The site on this target, the ATP synthase epsilon chain from Azospirillaceae, poses a problem of mixed chemistry. Its strands expose nonpolar side chains among threonines and arginines, and a helix adds further hydrophobic surface. A binder has to cover the greasy parts while accommodating the polar groups between them, since burying a charge without a partner costs energy.

Target sequence: MRLHILTPLVTILDRTDISEISARDESGAFGIRPGHAPFLTALPPSVLTLRTEHGATLYAAVAGGMLRVDRDGVRVTSPDAATGSELAPLAARVAAEKAAGLHRQRESAAQERTLHAALVHHLLDSVTSDKAGDA

Starting binder, a 64-residue helical minibinder: MDLYKEYLKAKEKVKKAKSLEEAKKIVMEAEDIAWEAYLKGEPIEKLIYIDYLLMKLFINFLNN

Predicted starting complex, target first:
């Protein structure tokens, strides 16, 4: 099955030879195999375990995100992600993201709303200025 | 296509959703639109931001 992991900077992973994805959400651990029913969930900062059709194991560290299963495969969108063949460095990356997330939770919700408003205005401005508008 | 406008349409539909399955369908359909826009050349940042908004919308529905 196809697995596509995307971040704002780059596509981290785009493979078609994934046989199983092991992940975790608010409800606990779950697995995805070819033919899995349509599915959508939120991922915490975590490490995904990936099996290839040839029996290799890969890992993907995500700083949280969305996981979606549809007819075309599995998609993960995350603000930050990394892949590799070794678990330990990726687990350390997730631990650092969890610590950063705790700091943001102690900050005011007003800062988060201000960031969201700025991002929304940027998105609207880029759509309305899709030509050589003011330039 | 105005992706933020499509998100706002989905947000209004989720407010009226009567079941988890209905809310999931609304969120998934709105995400399809954002994904198709990305495939047609829209910046990946728009996809990530729209997915973030849809995820928050869905989590908010679960908590209510």
């Amino acid at each position: 099955m196809r697995l596509h992991i995307l971040t704002p900077l780059v596509t981290i992973l785009d493979r078609t030879d994934i046989s199983e994805i092991s992940a975790r959400d608010e409800s606990g651990a779950f697995g995805i195999r070819p033919g899995h029913a349509p599915f959508l969930t939120a991922l915490p900062p975590s490490v995904l375990t990936l099996r290839t059709e040839h029996g290799a194991t890969l890992y993907a560290a995500v700083a949280g995100g969305m996981l979606r299963v549809d007819r075309d495969g599995v998609r993960v969108t995350s603000p930050d992600a990394a892949t590799g063949s070794e678990l330990a460095p990726l687990a350390a990356r997730v631990a650092a993201e969890k610590a950063a997330g705790l700091h943001r939770q102690r900050e005011s919700a007003a800062q988060e709303r201000t960031l969201h408003a700025a991002l929304v205005h940027h998105l609207l401005d880029s759509v309305t200025s899709d030509k050589a508008g003011d330039a | 296509m105005d992706l933020y406008k499509e998100y706002l349409k989905a947000k209004e539909k989720v407010k009226k959703a009567k079941s988890l399955e209905e809310a999931k369908k609304i969120v998934m359909e709105a995400e399809d639109i954002a994904w198709e826009a990305y495939l047609k050349g829209e910046p990946i940042e728009k996809l990530i931001y729209i997915d973030y908004l849809l995820m928050k919308l869905f989590i908010n529905f679960l908590n209510n």

At the start, binder helix 2 lies against the target's strands, helix 3 reaches both strands and helix, and helix 1 touches the target helix through Y4. All structures here are computed, and every effect comes from comparing predicted interfaces rather than from measurement. Each variant is made from the best design so far and judged against it.

## Variant 1: K56R

K56R is predicted to leave binding about the same. The lysine, on binder helix 3, has no stable partner, whereas arginine forms a salt bridge with target E112. An exposed ion pair competes with water, which may explain why it adds so little. The substitution is not kept.

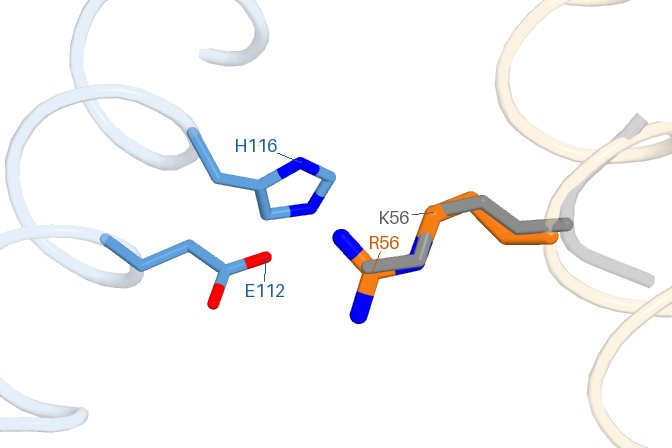
K56R with target E112 and H116, showing the old side chain in gray, the new one in orange and target residues in blue. These views use one predicted model apiece and draw its polar contacts as dashes; the text counts only contacts that most of the models share.

## Variant 2: Y4L

With Y4L, no real change in affinity is expected. The tyrosine rests against target V120 and L124, and leucine gives up both contacts. The binder also shifts, bringing its E45 against target P8. Either the tyrosine contributes little or the shift compensates. Y4 stays.

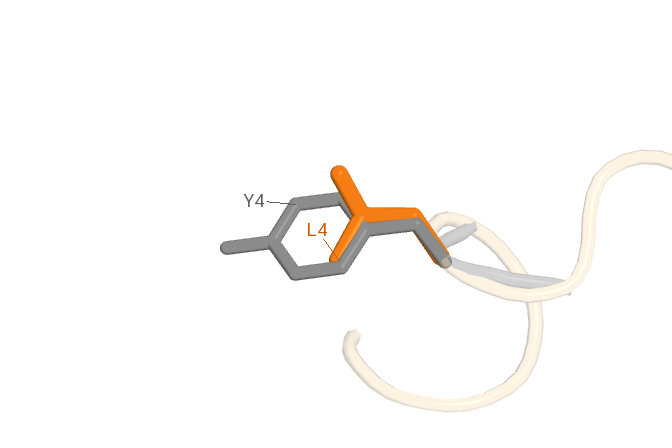
Y4L, with the old binder superimposed on the new pose and no target residue near enough to draw.

## Variant 3: E31F

E31F is predicted to weaken binding. On binder helix 2, E31 forms salt bridges with target R68 and R75 and lies against M66. Phenylalanine could suit the methionine but cannot balance the arginines' charge. The variant has no reliable placement on the target, so that explanation is an inference, and the glutamate is retained.

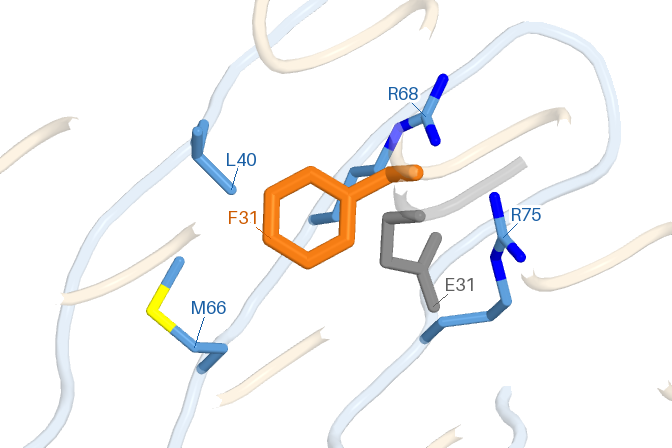
E31F with target L40, M66, R68 and R75.

## Variant 4: E31W

E31W also scores below the best design so far and is dropped. Aromatic rings can stack against arginine, but even tryptophan leaves the binding mode uncertain. A ring appears to be a poor replacement for a carboxylate shared between target R68 and R75.

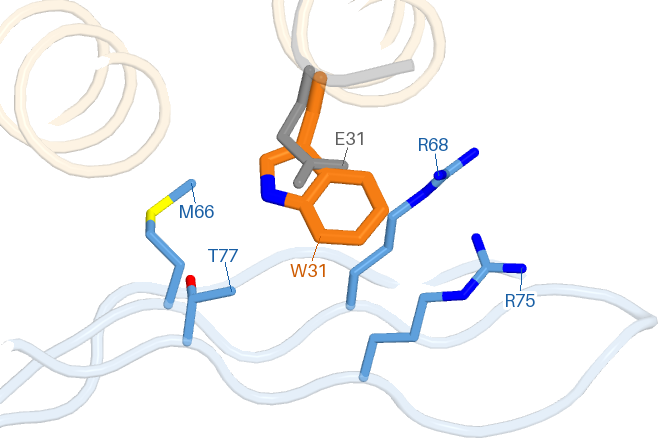
E31W with target M66, R68, R75 and T77.

## Variant 5: F58A

For F58A, predicted binding is essentially unchanged. Alanine on helix 3 loses the ring's contact with target L40, and neighbouring binder I59 loses its contact with A42. This patch seems to carry little of the load in the starting pose. With nothing gained, F58 remains.

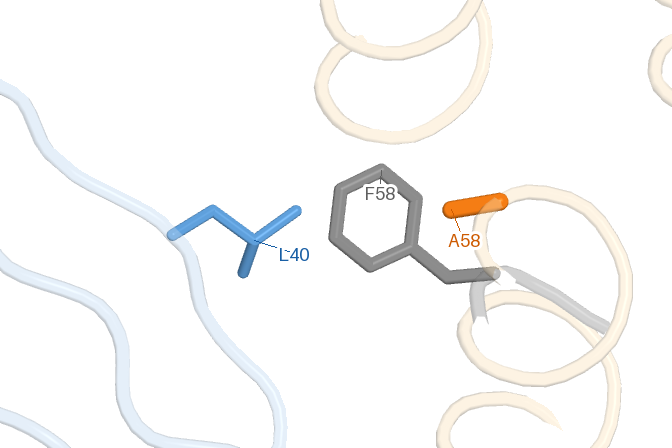
F58A with target L40.

## Variant 6: Y4V

Y4V scores level with the best design so far. Valine touches target L123 in place of the tyrosine's V120 and L124. Together with the leucine result, this suggests that position 4 does not need a large aromatic side chain. Valine is not adopted.

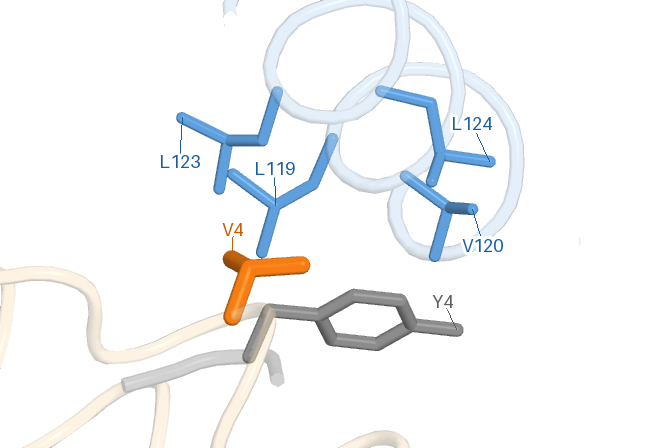
Y4V with target L119, V120, L123 and L124.

## Variant 7: Y4E+E31L

Y4E+E31L is expected to reduce affinity. It puts a charge where binder Y4 meets nonpolar target V120 and L124, and removes the charge that pairs with R68 and R75. No trustworthy arrangement emerges. The earlier results at position 31 make E31L a likely cause, but Y4E may contribute, and neither is kept.

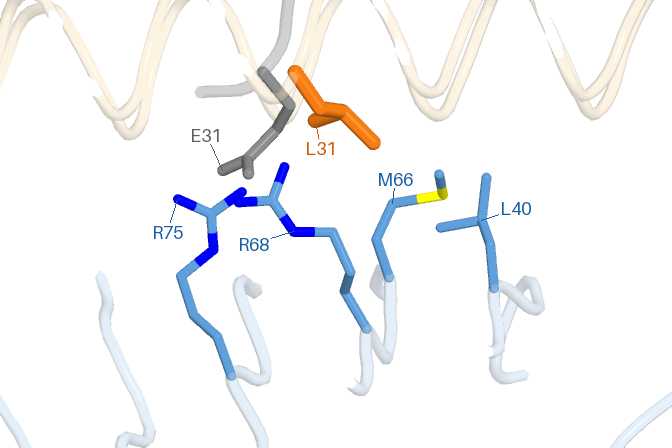
E31L with target L40, M66, R68 and R75.

## Variant 8: M55Y+K56E

The pair M55Y+K56E is predicted neither to help nor to hurt. On helix 3, M55 covers target A42, G65 and M66. Tyrosine keeps A42 and M66 but loses G65, and binder I59 again parts from A42. Glutamate at 56, like lysine, finds no lasting partner. The pair is tolerated but not carried forward.

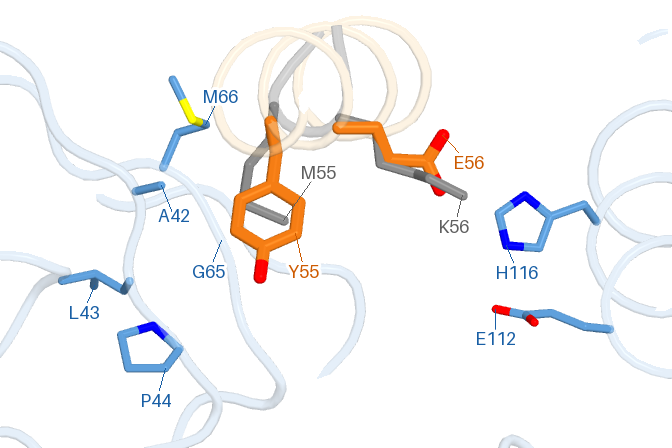
M55Y+K56E with target A42, L43, P44, G65, M66, E112 and H116.

## Variant 9: D51R+I59H

D51R+I59H is predicted to bind more weakly. On helix 3, D51 lies against target M66 and hydrogen-bonds to T77, while I59 touches A42. Arginine would bring a long, positive side chain near target R75, and histidine makes a nonpolar contact more polar. With the complex poorly defined and two changes at once, the cause cannot be assigned. Both are discarded.

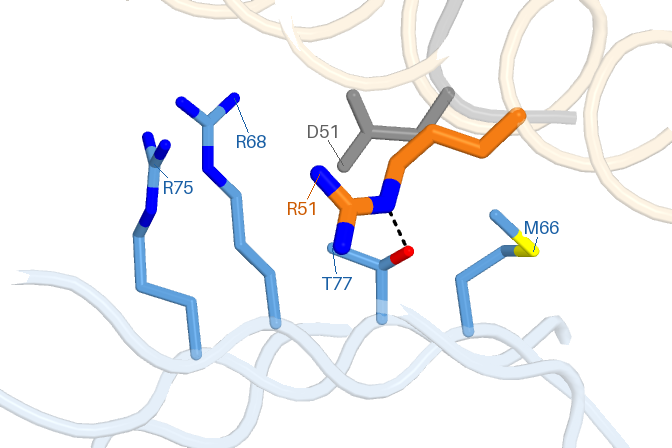
D51R with target M66, R68, R75 and T77.

## Variant 10: D51L

D51L is predicted to strengthen binding and becomes the best design so far. Leucine gives up the hydrogen bond to target T77 and only grazes L6, M66, R75 and T77. The binder settles differently: its K24 now lies against target L40 and hydrogen-bonds to that residue's backbone, and its V27 reaches M66. Meanwhile binder I44 leaves L6, and L47 and I48 leave T77.

Leucine's own contacts are too light to explain the gain. More plausibly, the aspartate is costly to bury on this partly nonpolar surface, and removing it permits a better overall fit.

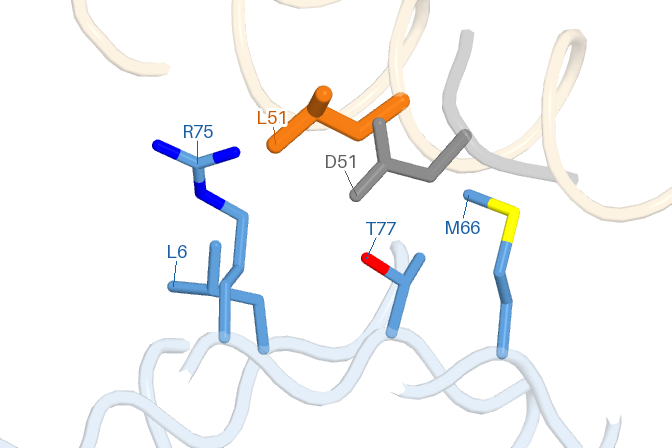
D51L with target L6, M66, R75 and T77.

## Variant 11: I48L+L51M

I48L+L51M is expected to enhance affinity greatly, and both substitutions are carried forward. In the preceding design, I48 on helix 3 touches only target P8, but leucine spreads across L6, P8, L9 and V10. Methionine at 51 turns glancing contacts into firm ones with L6 and R75.

Leucine branches farther from the backbone than isoleucine, and methionine is unbranched and flexible, so both may follow this surface more closely. Their separate shares are unknown. The gain comes even though binder D32 now sits near target D70, a like charge.

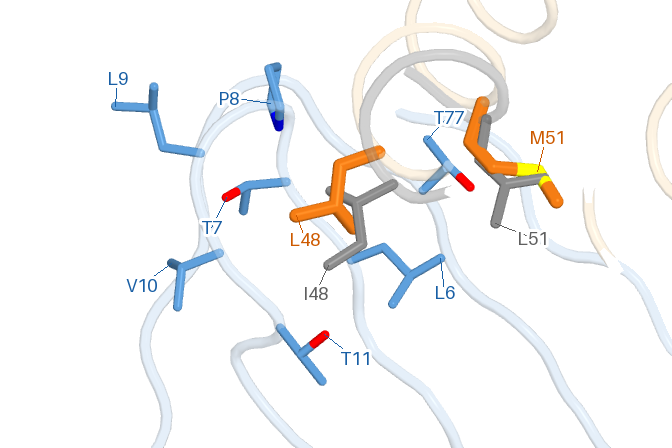
I48L+L51M with target L6, T7, P8, L9, V10, T11 and T77.

## Variant 12: E31A+Y49F

E31A+Y49F scores far below the new best design so far and is set aside. Alanine removes the carboxylate that pairs with target R68 and R75. Phenylalanine removes the hydroxyl from Y49 on helix 3, which hydrogen-bonds to target H116 and lies along H116, L119 and L123. The binder's position becomes uncertain. Earlier results cast suspicion on E31A, although this variant alone cannot separate the two.

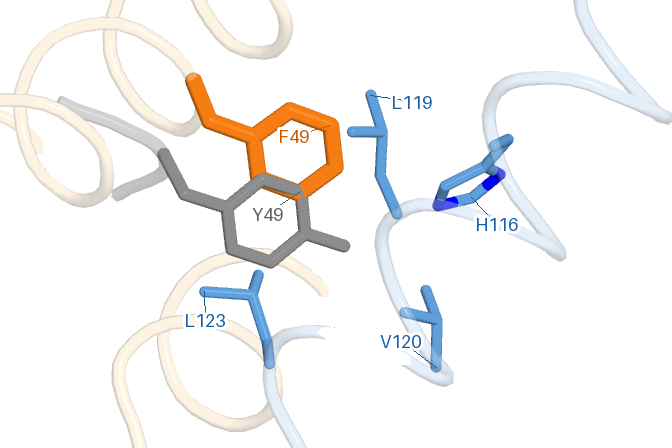
Y49F with target H116, L119, V120 and L123.

## Variant 13: D32N

D32N is predicted to weaken binding sharply. On helix 2, D32 forms a salt bridge with target R68 while sitting close to D70. Asparagine has nearly the same shape and would relieve that repulsion, yet no dependable binding mode is found. The attraction to R68 apparently matters much more than the nearby like charge, so D32 stays.

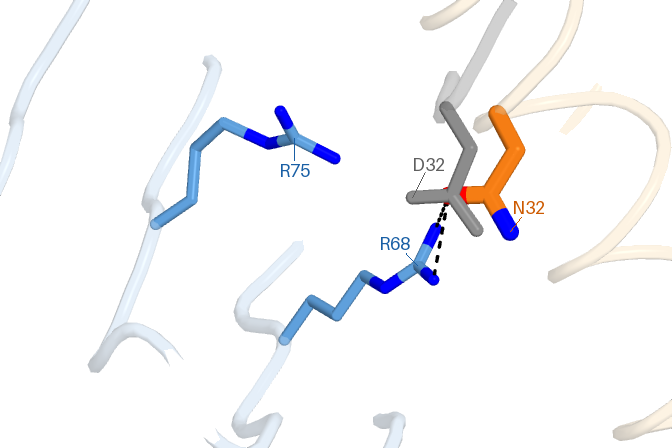
D32N with target R68 and R75.

## Variant 14: Y49F

On its own, Y49F is expected to make little difference to affinity. The ring stays against target H116 and L119 but loses the hydrogen bond and the L123 contact. The hydroxyl therefore looks dispensable, which points to E31A as the main source of the loss in variant 12. Since alanine is small, the trouble at position 31 is probably lost charge rather than crowding. Y49 is retained.

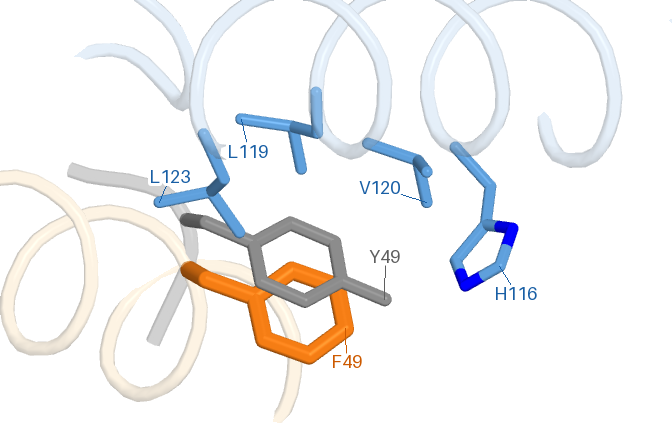
Y49F with target H116, L119, V120 and L123.

## Variant 15: Y49M

Y49M is predicted to bind about as tightly as the best design so far. Methionine keeps only the L123 contact, while binder L53 gains one with target V120. This face of the target helix seems to accept several arrangements of nonpolar side chains. The design is left as it is.

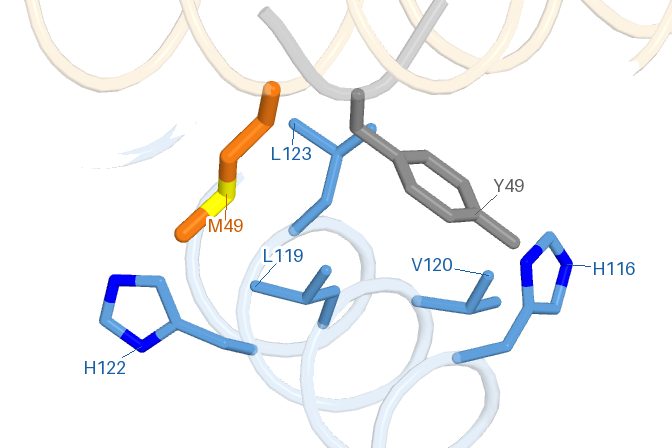
Y49M with target H116, L119, V120, H122 and L123.

## Variant 16: K5R

No appreciable change in binding is predicted for K5R. The lysine, on helix 1, just brushes D134 near the target's C-terminus, and arginine makes no persistent contact. A probably mobile chain end offers little to hold, and the substitution is not kept.

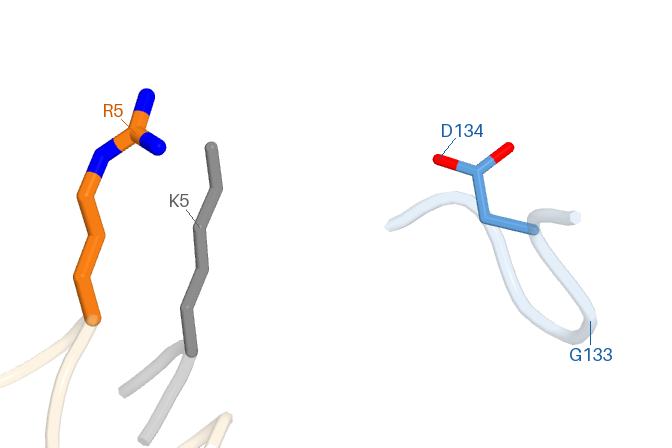
K5R with target G133 and D134.

## Variant 17: K24R+E31R

K24R+E31R is expected to hurt binding severely. K24R keeps the charge but reshapes the helix 2 side chain that hydrogen-bonds to the backbone of target L40. E31R replaces the partner of R68 and R75 with a third positive charge. The variant cannot be placed with any certainty. Repulsion is the likelier cause, though K24R is not tested alone, and neither is adopted.

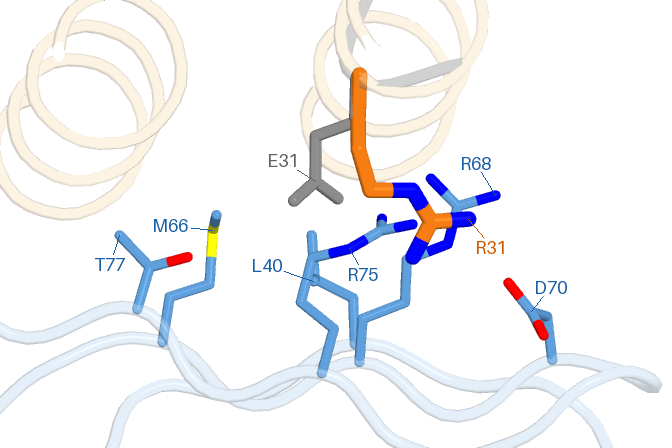
E31R, superimposed on the earlier design's pose, with target L40, M66, R68, D70, R75 and T77.

## The resulting design

The best design overall is variant 11, which differs from the start by I48L+D51M. It is predicted to bind much more tightly, and its modelled interface is well defined.

Final sequence: MDLYKEYLKAKEKVKKAKSLEEAKKIVMEAEDIAWEAYLKGEPIEKLLYIMYLLMKLFINFLNN

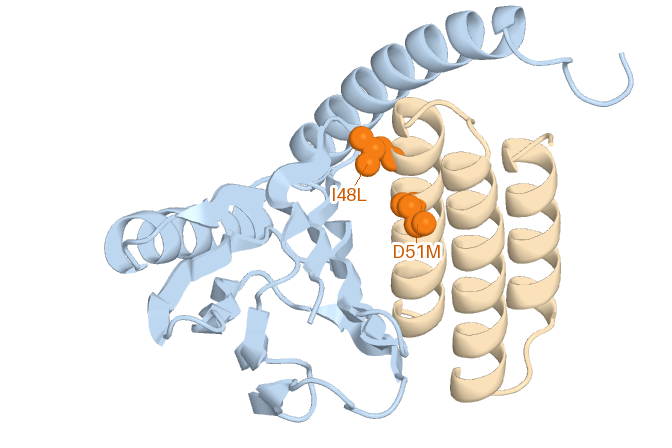
The whole final complex, with the target in pale blue, the binder in pale orange and the side chains that differ from the start as orange spheres.

## What this target wants

The predictions favor two acidic residues on binder helix 2: E31 paired with target R68 and R75, and D32 paired with R68. They also favor nonpolar side chains on helix 3 that fit the target's strands and adjoining loop, with leucine at 48 across L6, P8, L9 and V10, and methionine at 51 against L6 and R75.

Around this core, binder K24, V27 and M28 meet target L40, W35 lies against H4 and R75, and M55 covers G65, M66 and T77 through P79, though their individual importance is not established. Position 49 accepts tyrosine, phenylalanine or methionine against the target helix. Positions 4, 5, 56 and 58 tolerate some change without predicted benefit, although F58 is tested only before the pose shifts and has more contacts afterwards.

The predictions argue against neutralizing E31 or D32, reversing the charge at 31, or placing a charged residue at 51. An extra salt bridge at the edge offers little by comparison: this target appears to reward acids facing its arginines and a close nonpolar fit beside them.